# Reshaping a nanobody against ribosomal protein uS17

Let's start with the surface our nanobody covered on bacterial uS17, a protein of the small ribosomal subunit. It consisted of strands bearing valines and an isoleucine, with histidine and basic side chains beside them and loops nearby. All the structures and effects you'll hear about came from a predictive model, and real binding may differ.

Here is the target: MERVVNKQIRQGVVISAKMNKTRVVVGQMVTHHRLYGKTIRRHKKYYVHDEKNISQVGDYVEIVSSRPLSRLKRWQLRKVIKKGNI

And here is the starting nanobody, our first baseline: QVQLVESGGGLVQTGGSLRLSCAASGRTSKLKIIGWFRQAPGKEREFVSSIELRGGSTFYANSVKGRFTISRDNAKNTVYLQMNSLKAEDTAVYYCAAAVIDLSDPGDQELYAYWGQGTQVTVSS

In silico complex, binder last:
């Protein structure tokens, strides 16, 4: 029987593509602060495996959580939603 | 993809003025913020000023407010930093940087995707 794992999906923009098969993606995290009654928007960095090197800086991408591929790389590129240099 | 080239640095006496330029070329339509950072010898690089390319909002470090003015010329893809009333403490290499995302903290250097090579500013007394 195959183990069922709830994968997390995030969206963000590629800000670095300097390393082979590795991208840094930044997403916006929205939280609600009870004391202020307002939404708070924060940036979160993800280290993303891009096996085929298909994403570039500025691309808007979808990433999915995975088991750790390295010390920092816990996400995989799922798809490029929008290219950043249209 | 994007190249940033700084110019306008040099030697100036205390109280003098310089104007730095940051020329952007390549696929610049994805850029959202251009900022200036500086690094003095033996110190960490620090934020100086930034401008949002949409809407033109500007931000300044407290140490430069009232003396430095950031502006842009969209027709030439160029951002300027006018530096007045220069002090010895302004001596540093000045870097232009660009982000492809909106920033809540324009001083967060890790979020800038592109960096120029830097231009030296030296303020002598």

Numbering runs sequentially along each chain, without an antibody scheme. At the outset, the binder's CDR3 laid Ile101 and Leu111 against the target's strands, while Arg27 and Lys30 in CDR1 reached its loops.

## L111F

Our first mutant, L111F, matched the baseline in predicted binding. Like leucine, the CDR3 phenylalanine rested against the target's Val26 and His43, and it also reached Lys45. The site apparently tolerated a larger hydrophobic group without rewarding it, so leucine stayed.

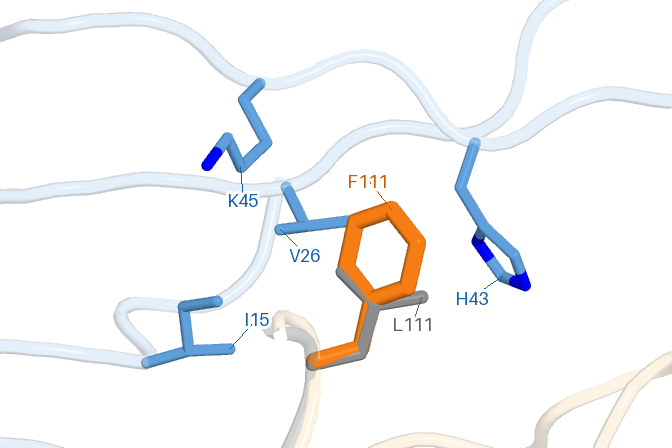
L111F near the target's Ile15, Val26, His43 and Lys45, with the old side chain gray, the new one orange and target residues blue. Here and below, any dashes link polar atoms that lie close in one sampled model; the discussion ignores those that don't recur across predictions.

## L111D

The L111D mutant was predicted to bind far worse. The model could no longer place the binder with confidence, leaving no contacts to compare. Burying a charge against the target's Val26 was probably costly, even with its Lys45 nearby.

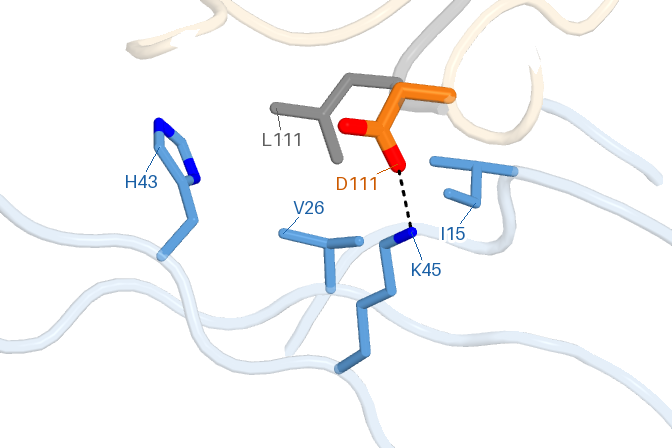
L111D with the target's Ile15, Val26, His43 and Lys45.

## K30I

K30I stabilized the modelled complex and became the baseline. In CDR1, lysine had hydrogen-bonded to the backbone of the target's Val57 and touched Gly84. Isoleucine nestled against Val57, Gly84 and Asn85, while the binder's Arg27 left Asn85 and took over the backbone bond. The binder's Val100 also reached the target's Ile15. The likely benefit was added nonpolar contact with that backbone still satisfied.

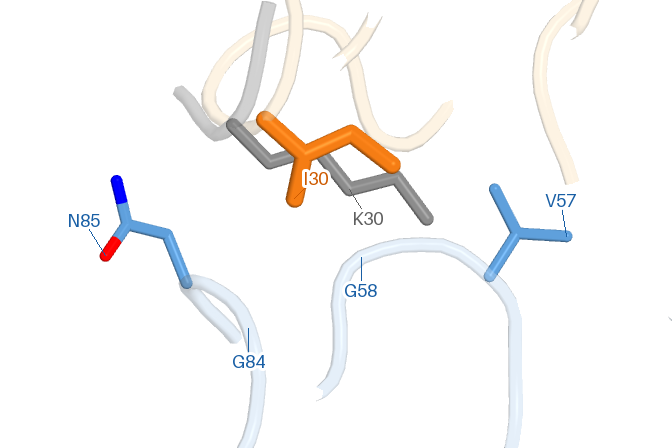
K30I with the target's Val57, Gly58, Gly84 and Asn85.

## S57R/S104Y

As far as predicted binding went, S57R/S104Y was beneficial, and both changes were carried forward. The binder's position 57, in CDR2, had no lasting hold on the target before or after. In CDR3, Ser104 had merely grazed the target's Arg41 and His43. Tyrosine lay against Gln28, Arg41, Arg42 and His43 and hydrogen-bonded to Gln28, although the binder's Ile30 lost touch with Asn85. A broad ring with a polar tip suits such neighbours, making tyrosine the likelier contributor, but neither change was tested alone.

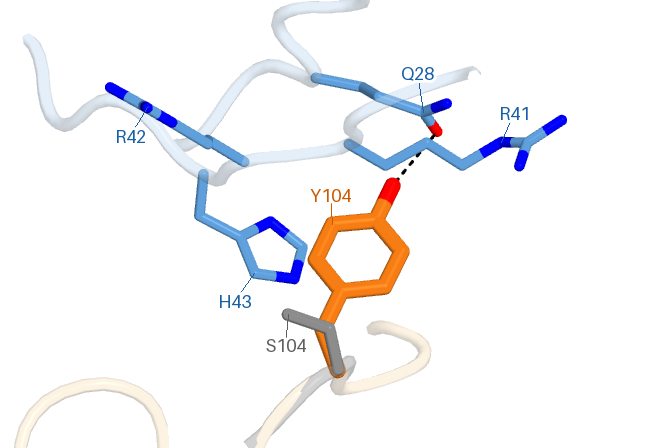
S104Y with the target's Gln28, Arg41, Arg42 and His43.

## I101N/Y114V

With I101N/Y114V applied, predicted binding was reduced. Ile101 had spanned the target's Val13, Ile15 and Val26, whereas asparagine retained only Val13. Further along CDR3, valine lost the contact Tyr114 had made with the target's Val57. Both changes removed nonpolar contact, so either could have been responsible.

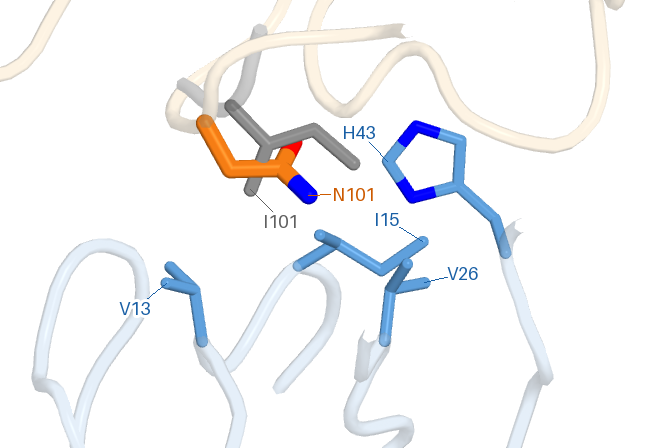
I101N with the target's Val13, Ile15, Val26 and His43.

## I101Y

I101Y, on its own, made the binder bind worse in the model. Tyrosine kept the target's Val13 and Val26, reached His43 and hydrogen-bonded to the backbone of Gln28, but lost Ile15. The backbone bond to His43 also moved from the binder's Asp102 to Tyr104, which lost Arg42. Notice that new contacts did not ensure a gain: this patch seemed to prefer isoleucine's compact shape.

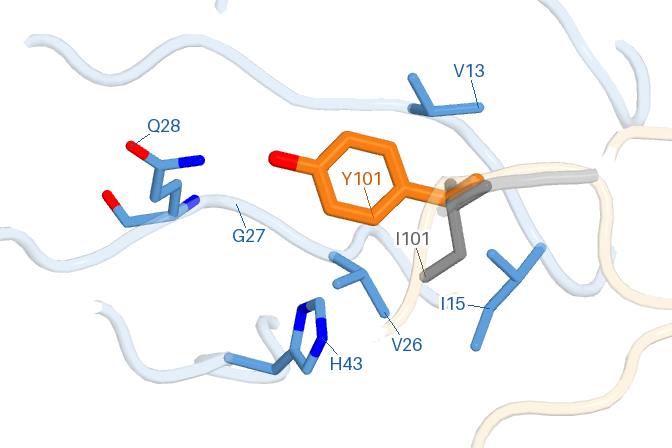
I101Y with the target's Val13, Ile15, Val26, Gly27, Gln28 and His43.

## I30Y/L111F

Next came I30Y/L111F, which underperformed the baseline in predicted binding. Tyr30 touched the target's Gly58, Gly84 and Asn85 but gave up Val57, and the binder's Arg27 moved its backbone bond from Val57 to Asn85. Phe111 again added the target's Lys45. Since L111F had been neutral on an earlier baseline, suspicion fell on the bulky tyrosine drawing CDR1 away from Val57.

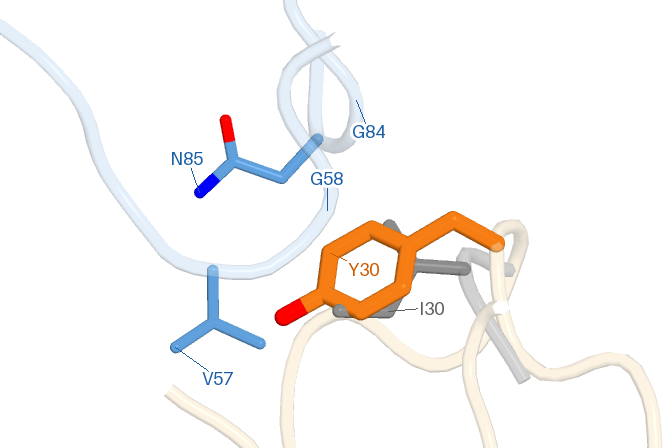
I30Y with the target's Val57, Gly58, Gly84 and Asn85.

## R27T/I101S

The R27T/I101S mutant was computed to bind far worse. Threonine lost arginine's bond to the backbone of the target's Val57, and serine kept only Val13 of the hydrophobic patch. The binder shifted, and its Asp102 and Tyr104 lost their hydrogen bonds to the target's His43 and Gln28. Shortening side chains in both CDR1 and CDR3 plausibly loosened the whole fit.

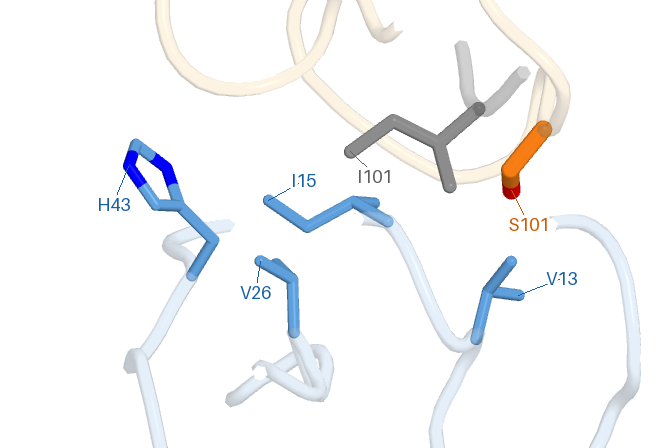
I101S with the target's Val13, Ile15, Val26 and His43.

## R27L/A113W

R27L/A113W severely destabilized the predicted complex, and no reliable binding arrangement emerged. Leucine's side chain could not supply Arg27's hydrogen bond. Ala113, in CDR3, had only brushed the target's Ile15 and Val57, and tryptophan may have been too large for that space. We could not separate those explanations.

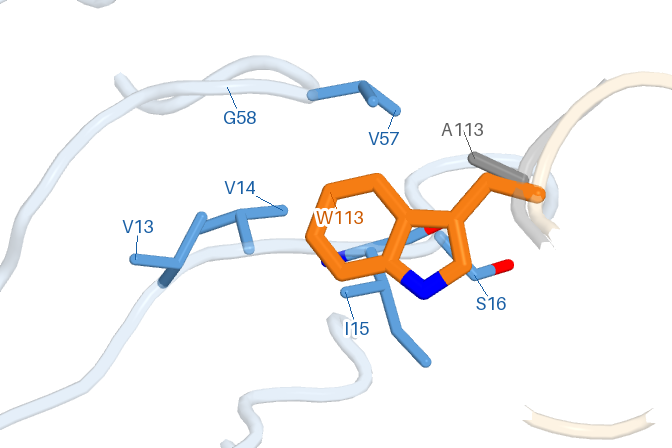
A113W, laid onto the earlier design's pose, with the target's Val13, Val14, Ile15, Ser16, Val57 and Gly58.

## D108E

For predicted binding, D108E was neutral and was not kept. It lengthened a CDR3 side chain while preserving its charge, and neither version engaged the target consistently.

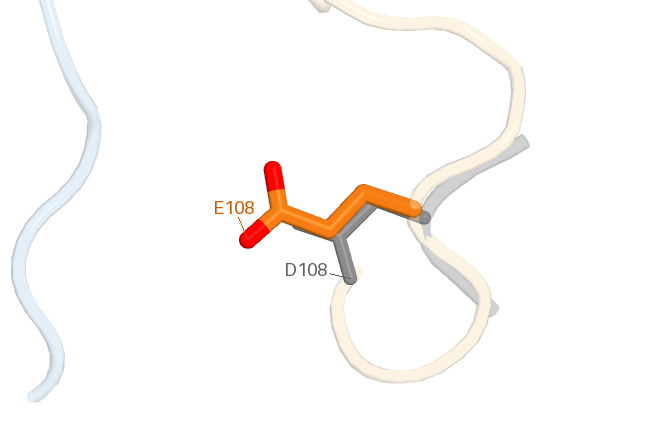
D108E, with no target residue close enough to draw.

## I33Q

With I33Q, modelled binding was maintained. Neither residue at this CDR1 position held on to the target. The binder's Tyr104 gained a backbone bond to the target's His43, without evident benefit, and the baseline stood.

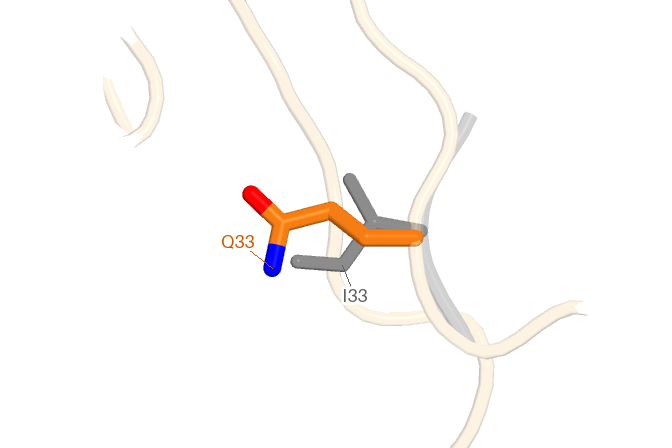
I33Q, with no target residue near enough to show.

## D108E/A113S

D108E/A113S made the binder bind better in the prediction, and this pair became the baseline. Glu108 still had no regular partner on the target. Serine, however, turned alanine's glancing contact into a hydrogen bond with the backbone of the target's Ile15. Because D108E alone had been neutral, the gain probably came from that small, well-placed hydroxyl.

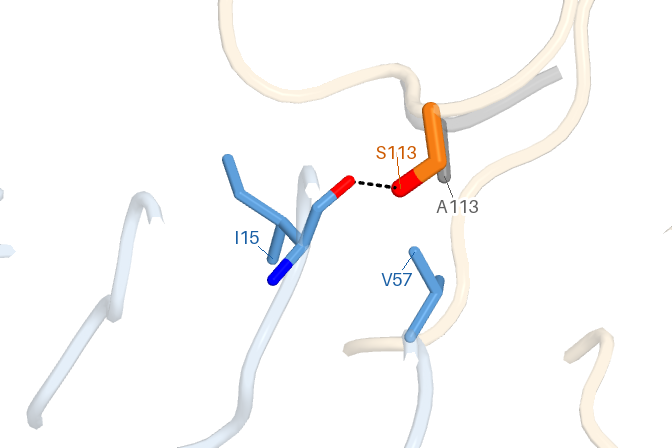
A113S with the target's Ile15 and Val57.

## D102Y/G107A

The binder carrying D102Y/G107A roughly equalled the baseline in computed binding and was set aside. Position 102 bonded to the target's His43 through the backbone, which tyrosine could do just as aspartate had. Position 107, also in CDR3, remained uninvolved.

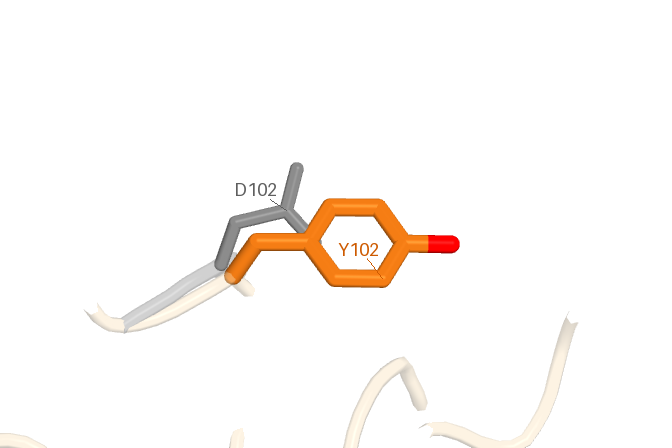
D102Y, with no target residue close enough to draw.

## I33Q

On the updated baseline, the I33Q mutant was again predicted to bind about as well. The position still contributed no persistent contact, and isoleucine stayed.

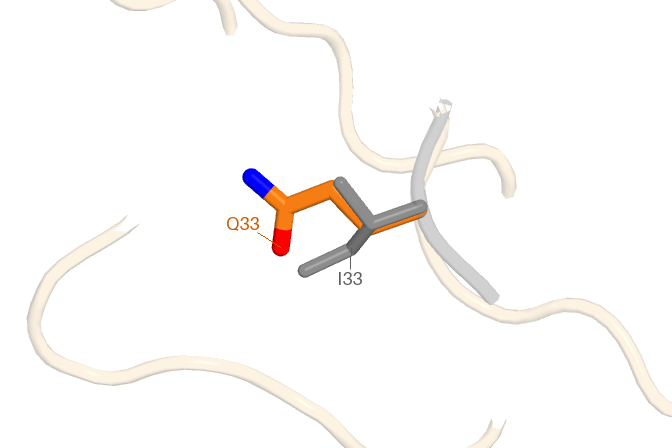
I33Q, with no target residue within drawing range.

## I34T/D102Y

I34T/D102Y left the modelled complex about as stable as before, and neither change was adopted. CDR1 position 34 did not engage the target with either side chain, and Tyr102 again preserved the backbone bond to the target's His43.

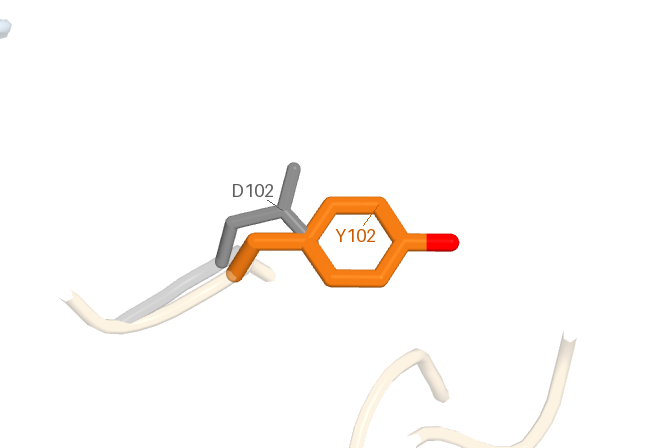
D102Y, with no target residue near enough to show.

## R27N/L111I

In terms of predicted binding, R27N/L111I was detrimental. Asparagine lost the bond to the target's Val57 and only skimmed Asn85. Ile111 kept the target's His43 but lost Val26, and the binder's Tyr104 lost Arg42. Shorter reach at 27, different branching at 111, or both may have mattered.

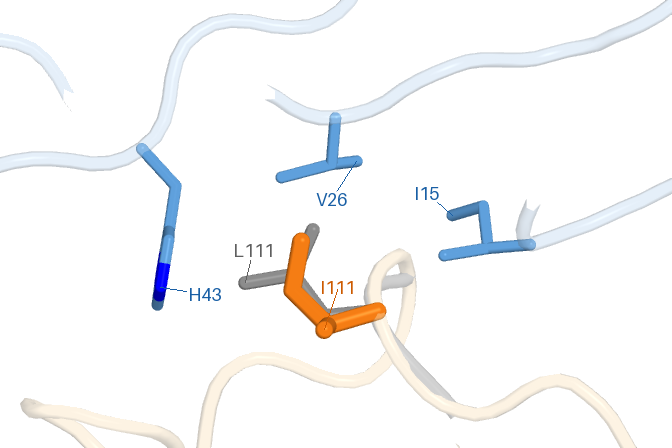
L111I with the target's Ile15, Val26 and His43.

## What this target wants

The best design combined K30I/S57R/S104Y/D108E/A113S. It was predicted to bind far better than the start, with moderate confidence in its interface.

Here is its sequence: QVQLVESGGGLVQTGGSLRLSCAASGRTSILKIIGWFRQAPGKEREFVSSIELRGGRTFYANSVKGRFTISRDNAKNTVYLQMNSLKAEDTAVYYCAAAVIDLYDPGEQELYSYWGQGTQVTVSS

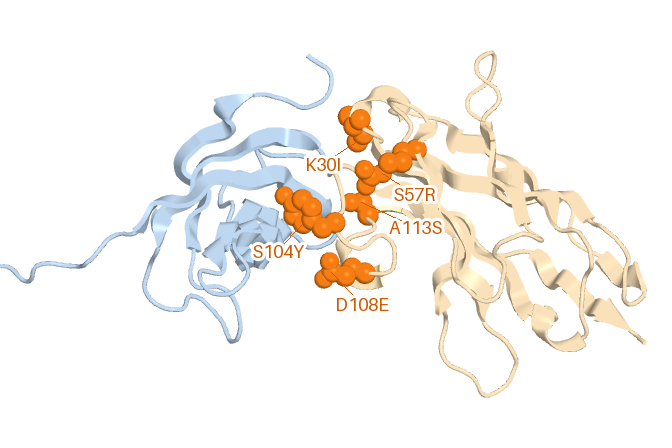
The final complex, with the target pale blue, the binder pale orange and side chains that differ from the start as orange spheres.

So what did the predictions favor? They favored hydrophobic side chains of the right shape: the binder's Ile101 across the target's Val13, Ile15 and Val26, Leu111 against Val26 and His43, and Ile30, Val100 and Tyr114 around Val57. Around these, the best design had tyrosine at 104 for the target's Gln28 and basic strand, and long Arg27 and small Ser113 for the backbones of Val57 and Ile15. Position 102 needed only its backbone, while 33, 34, 107 and 108 tolerated the changes tried.

The predictions argued against aspartate at 111 and tyrosine at 101. With less certainty, because these changes came in pairs, they also disfavored small polar residues at 101, bulky rings at 30 or 113, and giving up Arg27.